Scientist: The target is a Drosophila acylphosphatase: MGIPDIRLLVTLDFEVYGHVQGLNLTKDTRDRCTKAGITGWVKNSKQGTIVGKMQGPKEEVDKMITWLSTEGSPGCQIDRCEVRNQGNLSRLDYKDFAIRF

The starting binder is a nanobody, numbered sequentially along its chain: QVQLVESGGGSVQAGGSLRLSCAASGSTVSDLNTGWYRQAPGKQRELVAAIIANGNPYYADFVKGRFTISRDNAKNTVYLQMNSLKPEDTAVYYCKASYSRRRYPGSPDVYWGQGTQVTVSS

Backbone model:
Amino acid sequence: MGIPDIRLLVTLDFEVYGHVQGLNLTKDTRDRCTKAGITGWVKNSKQGTIVGKMQGPKEEVDKMITWLSTEGSPGCQIDRCEVRNQGNLSRLDYKDFAIRF
Amino acid sequence: QVQLVESGGGSVQAGGSLRLSCAASGSTVSDLNTGWYRQAPGKQRELVAAIIANGNPYYADFVKGRFTISRDNAKNTVYLQMNSLKPEDTAVYYCKASYSRRRYPGSPDVYWGQGTQVTVSS
């Protein structure tokens, strides 16, 4: 029997470029991350992007990055999703996923 | 400079299949987030499917189960296998690529191909 996906916890910073603000992307990101067991935070940046940090099971974080890189919330026009500071974790640093201001 | 060339479009009857190819140059496809978008006359361009640099695929809800995106690193090409085609799949299909990290200040955010026509007759 395999050990569950908790052995593959990852952390990363992300920034989403495009027409991405004012379209519920932060709320949808929080809701999707919460359902997937991903912790961290997301906010609108002063540069017009969406920025944040995700920590969680690798498979679920990869699915979130795929969504942020491609479709995003309805009405978003995603140009790219930049990922920085990706690494492995032994435990999560956050208790939930929150929208920051 | 990244360039993308689409091919494989054409005319088929409903229920038929086509395979689209997006050949990349100027970068390795394993470094790119690559996607297929389509645009029918009078409509906005919409995402069909994508494969990000790590190999994860994504499919729009309307095409799940009918289309498969894949990547061949040796040929530097991304494919869209389209099965069970419907007349509403008629559109120009475009390949789009981007890096997951800006290559340099001022670099392009996205690269687009010129498109390939897919026509599905009933």

How does it sit?

Colleague: The structures and binding outcomes here are all computed, and none is a laboratory measurement. The nanobody covers a helix and a neighboring strand. On the target's helix, framework L47 and CDR2 residues A50, I52 and Y58 cover T66, W67, T70 and E71, with Y58 hydrogen-bonding to E71. CDR3 takes the target's strand: K96 bonds to the I78 backbone, R101 rests against E82, V110 meets D79, and D109 forms a salt bridge with R80. Like charges also meet, with binder D109 near D79 and R102 near R80.

Scientist: What is the expected binding outcome of Y58L in the binder?

Colleague: Probably much weaker binding. Y58 lays its ring across the target's helix and bonds to E71. Leucine lacks both the flat surface and the hydroxyl, which may be why the mutant has no reliable pose.

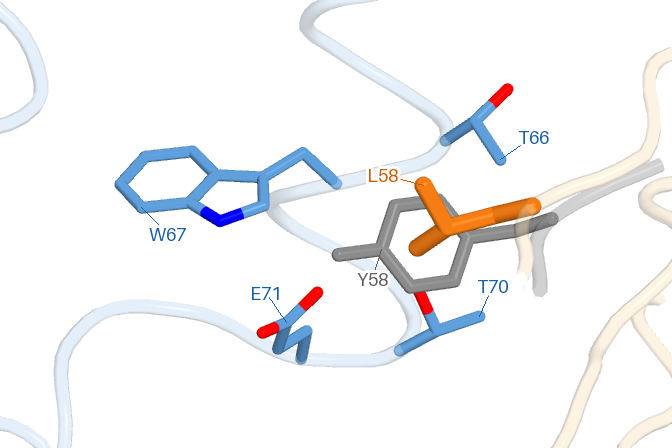
Y58L beside target T66, W67, T70 and E71, with the old side chain gray, the new one orange and the target's residues blue. These views use one predicted model apiece and draw its polar contacts as dashes; some don't hold up in repeat predictions, and the text doesn't count them.

Scientist: What is the net effect of N56W?

Colleague: A large predicted loss. N56, in CDR2, only grazes target D62 and T66, yet with tryptophan no dependable pose emerges. There may be too little room for a double ring.

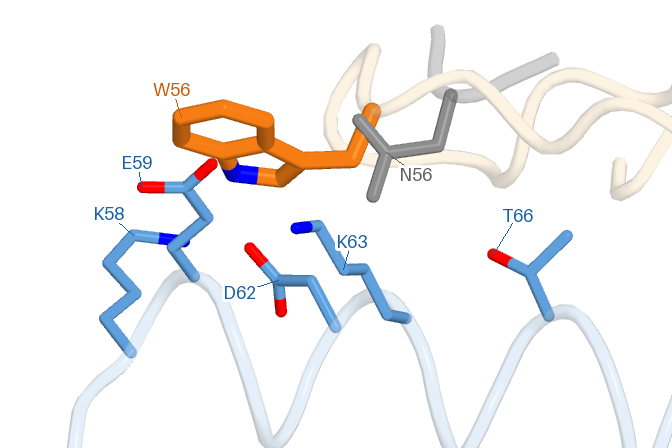
N56W with target D62, K63 and T66.

Scientist: Could N54R+R102W cost the binder some grip?

Colleague: Yes, the modelled grip loosens greatly. N54 in CDR2 has no consistent contact, and R102 sits near the target's positive R80. Removing that repulsion sounds helpful, but the pose becomes uncertain, and neither mutation can be blamed separately.

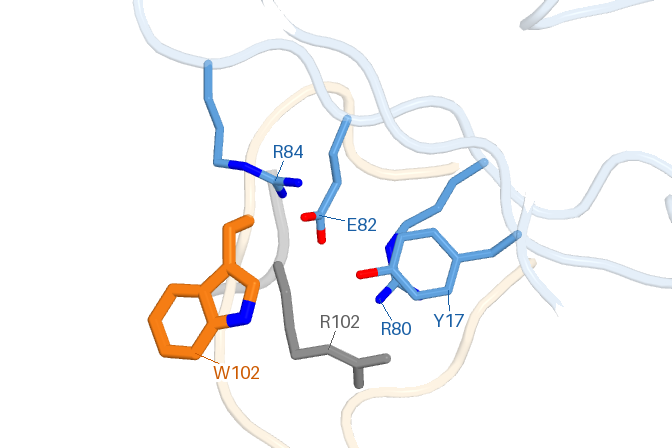
R102W with target Y17, R80, E82 and R84.

Scientist: Is Y104N likely to gain or lose affinity?

Colleague: Likely to gain a great deal, and it becomes the current lead. Neither residue at this CDR3 position touches the target consistently, so direct contacts don't explain it. Elsewhere, binder S98 and R103 settle against R80, while L47 leaves E71, A50 leaves T70 and Y58 leaves T66. Perhaps the loop rearranges to favor the strand.

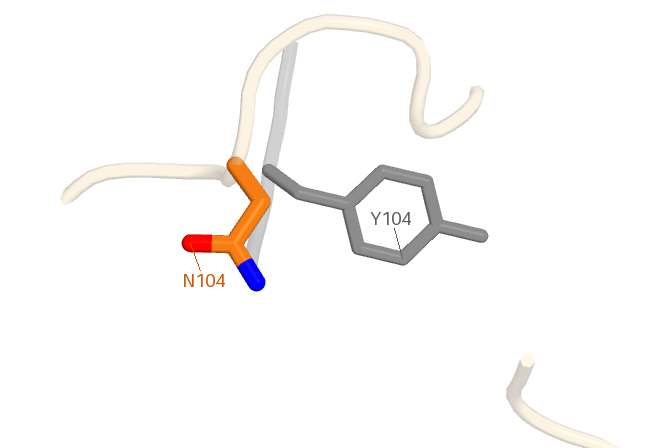
Y104N, with no target residue close enough to be drawn.

Scientist: What's the likely effect of S98G?

Colleague: Likely a loss in binding. In the current lead, S98 bonds to the target's D79 backbone and lies against R80. Glycine keeps neither contact and may also make CDR3 floppier.

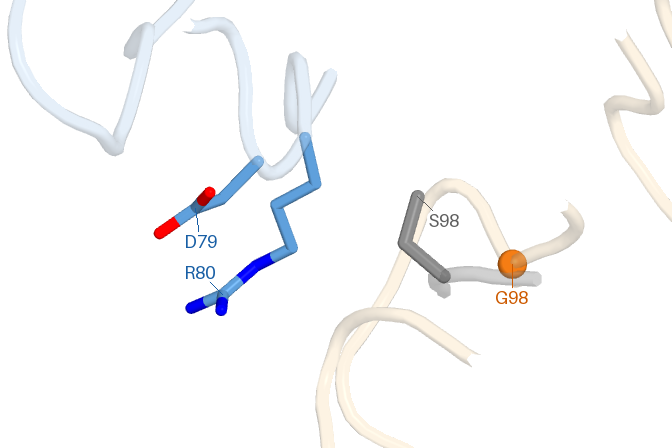
S98G with target D79 and R80.

Scientist: What outcome is expected for R101K?

Colleague: Probably unchanged binding, so R101 stays. Arginine and lysine both hydrogen-bond to target R80 through their own backbone, which suggests that arginine's particular tip adds little.

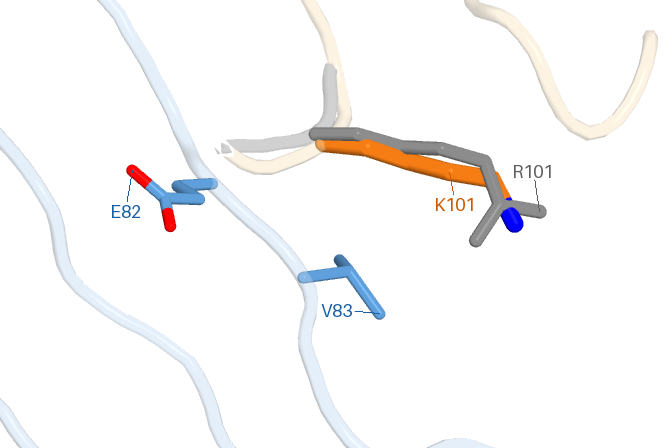
R101K with target E82 and V83.

Scientist: And the net effect of R101H?

Colleague: A large predicted loss. The backbone bond to R80 disappears, and histidine merely brushes target R80 and E82. The helix contacts given up with Y104N return but evidently don't compensate. A ring near the backbone may fit worse than a slender, flexible chain.

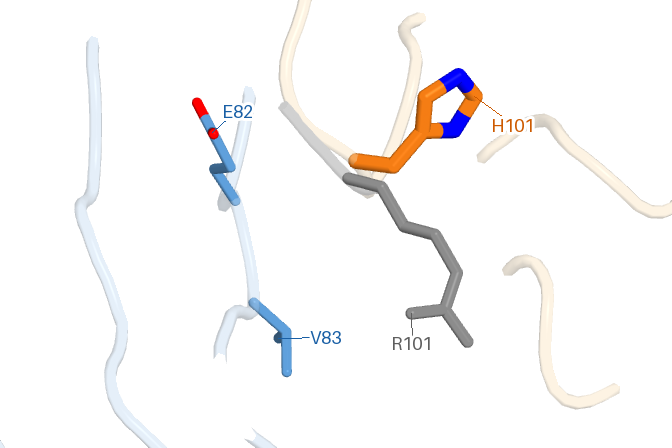
R101H with target E82 and V83.

Scientist: Could Y58R+K96R loosen the grip?

Colleague: Yes, substantially, in the prediction. R96 keeps lysine's bonds to the target's I78 and D79 backbone, but R58 gives up T70 and E71 and lies against T66. New contacts from binder I52 to D62, N54 to K58 and D109 to D79 don't rescue it. Losing the ring at 58 is a plausible cause, though the pair isn't separated.

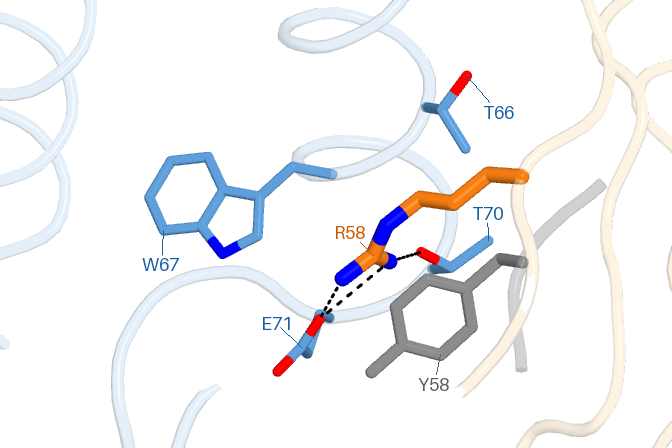
Y58R with target T66, W67, T70 and E71.

Scientist: Would D109Y gain or lose affinity?

Colleague: It is likely to lose affinity. Tyrosine removes the negative charge beside target D79 and can rest against R80, but the salt bridge goes, and binder S98 and R103 lose R80 too. That bridge seems worth the nearby repulsion.

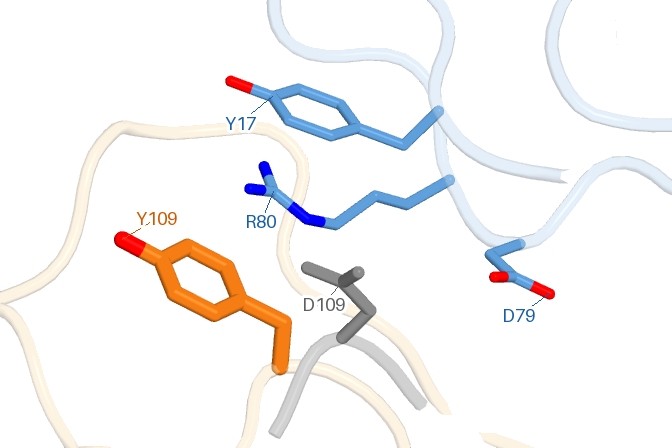
D109Y with target Y17, D79 and R80.

Scientist: What's the likely effect of N56G?

Colleague: Likely a large loss, with no trustworthy pose. N56 only skims target D62, K63 and T66, so its contacts hardly account for that. Since both tryptophan and glycine fare badly, asparagine may help shape CDR2 against the helix.

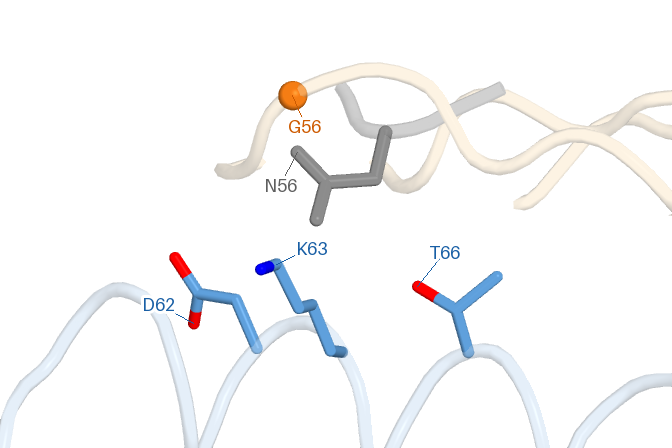
N56G with target D62, K63 and T66.

Scientist: What binding outcome is expected for P57S+Y58W?

Colleague: Probably improved binding, and this mutant becomes the current lead. S57 grazes target T66 just as proline does. W58 covers T70 and E71, though tyrosine's hydrogen bond isn't evident here, and binder N54 gains a bond to the D62 backbone. The broader ring or a freer backbone could be responsible, so the credit belongs to the pair.

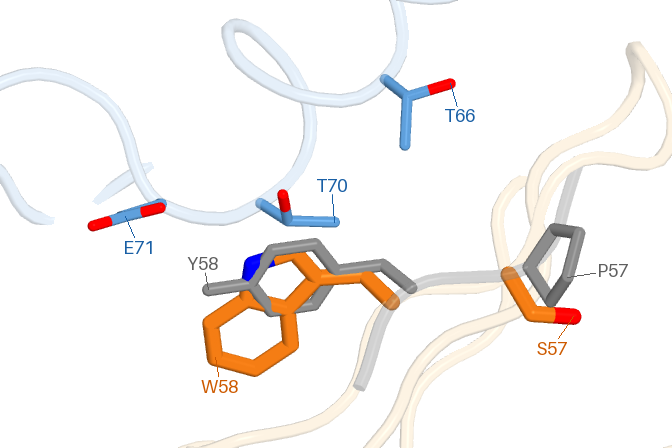
P57S+Y58W with target T66, T70 and E71.

Scientist: What is the net effect of N33D?

Colleague: A large loss in predicted binding. N33, in CDR1, lightly touches target S69 and C81. With aspartate the nanobody shifts, leaving that residue just within reach of L8 and L89. A negative charge may be unwelcome between helix and strand, though such faint contacts leave the cause unclear.

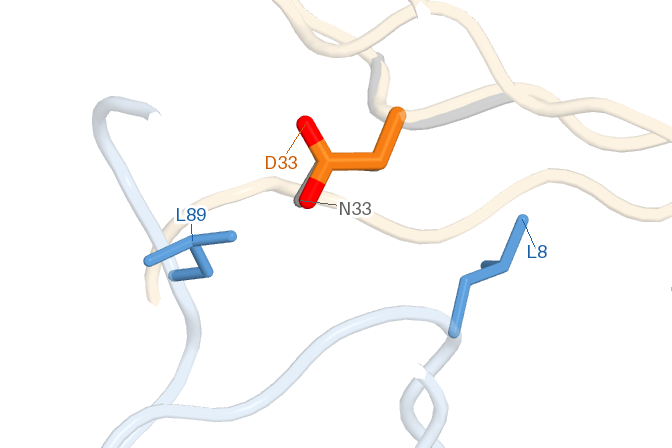
N33D with target L8 and L89, the two binders overlaid.

Scientist: Could N56D+Y99N cost some grip?

Colleague: Yes, the computed grip loosens sharply and the pose moves. In the current lead, N56 bonds to target T66, while Y99 in CDR3 skims R80 and C81. In the mutant, D56 bonds to the L92 backbone, N99 grazes N88, and binder I52 and N54 lose S69 and D62. Aspartate cannot donate a hydrogen bond as asparagine does and may be repelled by D62, but Y99N could contribute too.

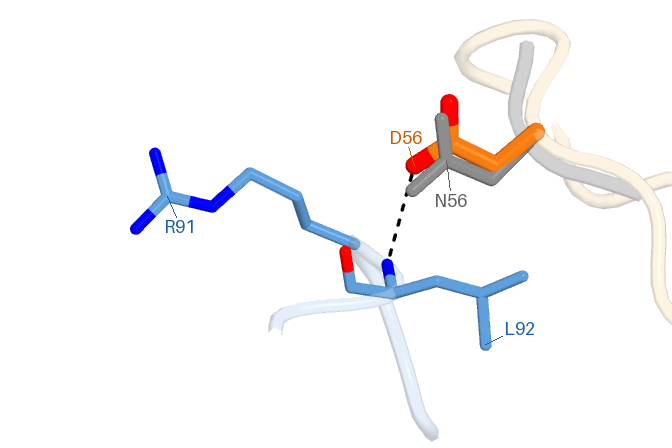
N56D with target R91 and L92, the two binders overlaid.

Scientist: Is S98N likely to gain or lose affinity?

Colleague: Likely to lose a great deal. S98 sits against target R80, and asparagine leaves the pose unresolved. Taken with the glycine result, this suggests a tight space that serine fills and asparagine overfills.

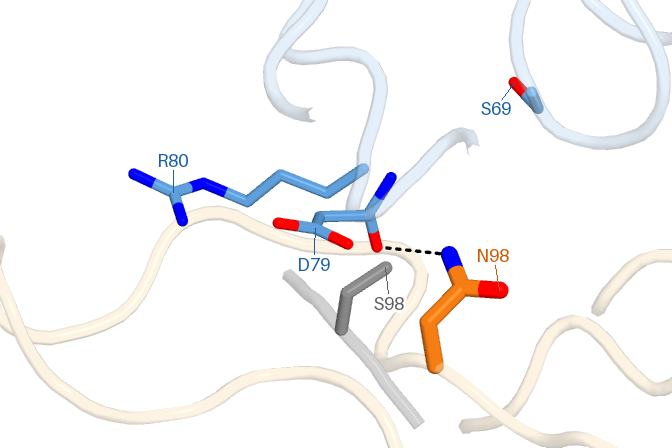
S98N with target S69, D79 and R80.

Scientist: What's the likely effect of R101G?

Colleague: Likely a gain, making it the current lead. In the design carrying P57S+Y58W, R101 only brushes target R80, E82 and V83. Glycine restores the backbone bond to R80, and binder R102 comes to lie against R84 despite their like charges. Dropping the side chain probably lets the loop approach the strand.

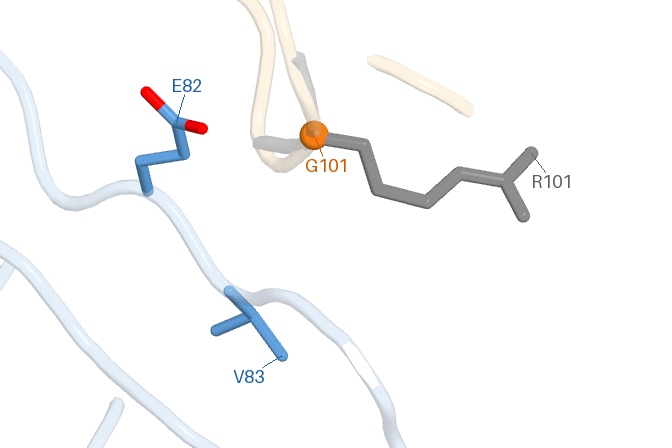
R101G with target E82 and V83.

Scientist: What outcome is expected for I52Y+G101T?

Colleague: Probably much weaker binding, with no credible pose. I52 fits against target T66 and S69, and G101 bonds to R80. Tyrosine could crowd the helix, or branched threonine could disturb the loop, and this mutant can't distinguish them.

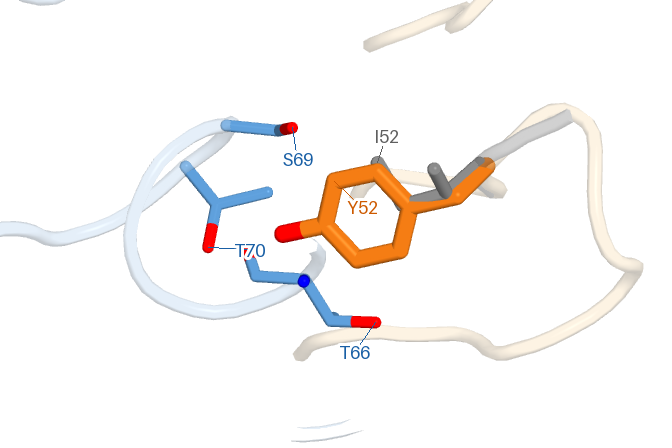
I52Y with target T66, S69 and T70, overlaid on the earlier design's pose.

Scientist: What is the net effect of S100G+R103H?

Colleague: No net effect is predicted, so neither mutation is kept. Binder position 100 bonds to target V83 backbone to backbone, which glycine also manages. H103 still leans on R80, without arginine's like charge. That repulsion may matter little, unless the mutations offset each other.

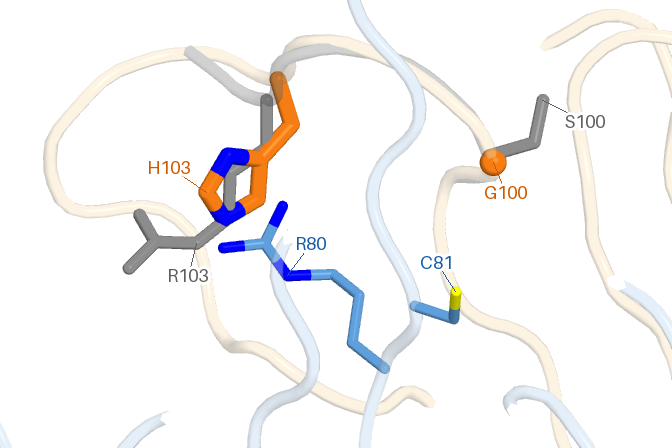
S100G+R103H with target R80 and C81.

Scientist: Could G101L cost the binder some grip?

Colleague: Yes, a large loss is predicted. Leucine reaches target V83, and binder R102 gains a salt bridge with E82. However, the backbone bond to R80 goes, R103 leaves R80 and I52 leaves S69. As with histidine, bulk near the backbone seems to displace the loop.

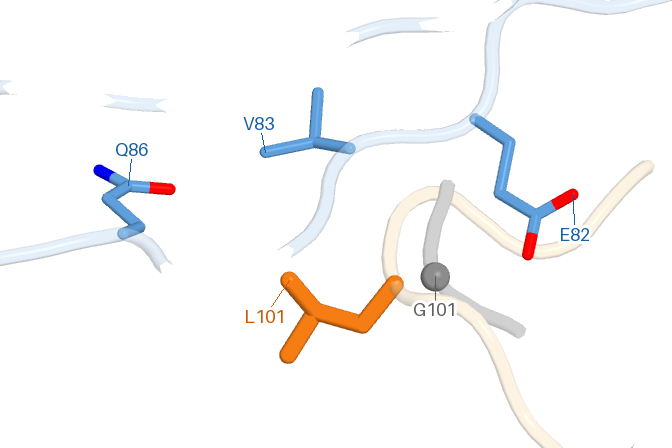
G101L with target E82, V83 and Q86.

Scientist: Would N56D+R103Y gain or lose affinity?

Colleague: It is likely to lose heavily, and the pose is no longer dependable. The mutations replace the residue bonding to target T66 and one resting on R80. N56D appears in both this pair and the one with Y99N, which makes it suspect, but it is never tested alone.

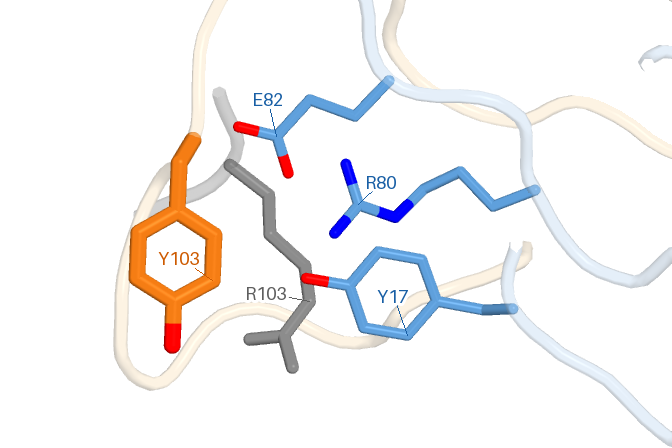
R103Y with target Y17, R80 and E82, overlaid on the earlier design's pose.

Scientist: Which design comes out best overall?

Colleague: The one carrying P57S+Y58W+R101G+Y104N: QVQLVESGGGSVQAGGSLRLSCAASGSTVSDLNTGWYRQAPGKQRELVAAIIANGNSWYADFVKGRFTISRDNAKNTVYLQMNSLKPEDTAVYYCKASYSGRRNPGSPDVYWGQGTQVTVSS

It is predicted to bind far better than the start, with a confidently modelled interface in which W58 also hydrogen-bonds to target E71.

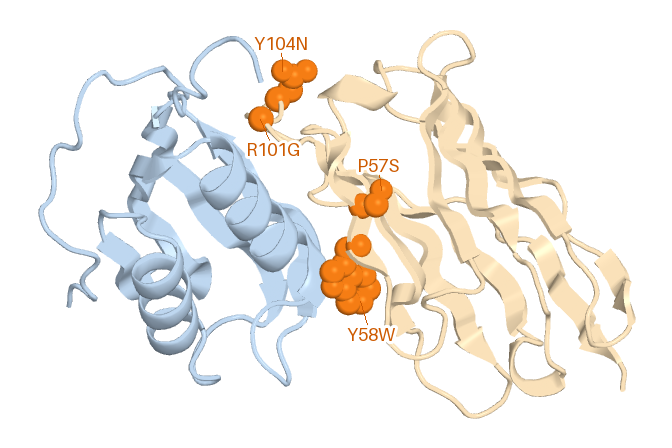
The whole final complex, with the target pale blue, the binder pale orange and side chains that differ from the start as orange spheres.

Scientist: So what does this target want from a binder?

Colleague: On the helix, the predictions favor an aromatic residue at binder position 58 over target T70 and E71, with L47 alongside. I52 covers T66 and S69, while the small amides N54 and N56 bond to the D62 backbone and T66.

On the strand, they favor backbone hydrogen bonding: binder K96 to the main chain of I78 and D79, S100 to that of V83, and the G101 backbone to R80. Target R80 is the hub, suited by a small serine at 98, an acidic partner at 109 and R103 lying alongside. Just off the interface, asparagine is preferred to tyrosine at 104.

The predictions disfavor leucine at binder position 58, tryptophan or glycine at 56, glycine or asparagine at 98, histidine or leucine at 101, and aspartate at 33. They also warn against giving up a salt bridge or a backbone bond just to relieve a like charge or add side-chain contact.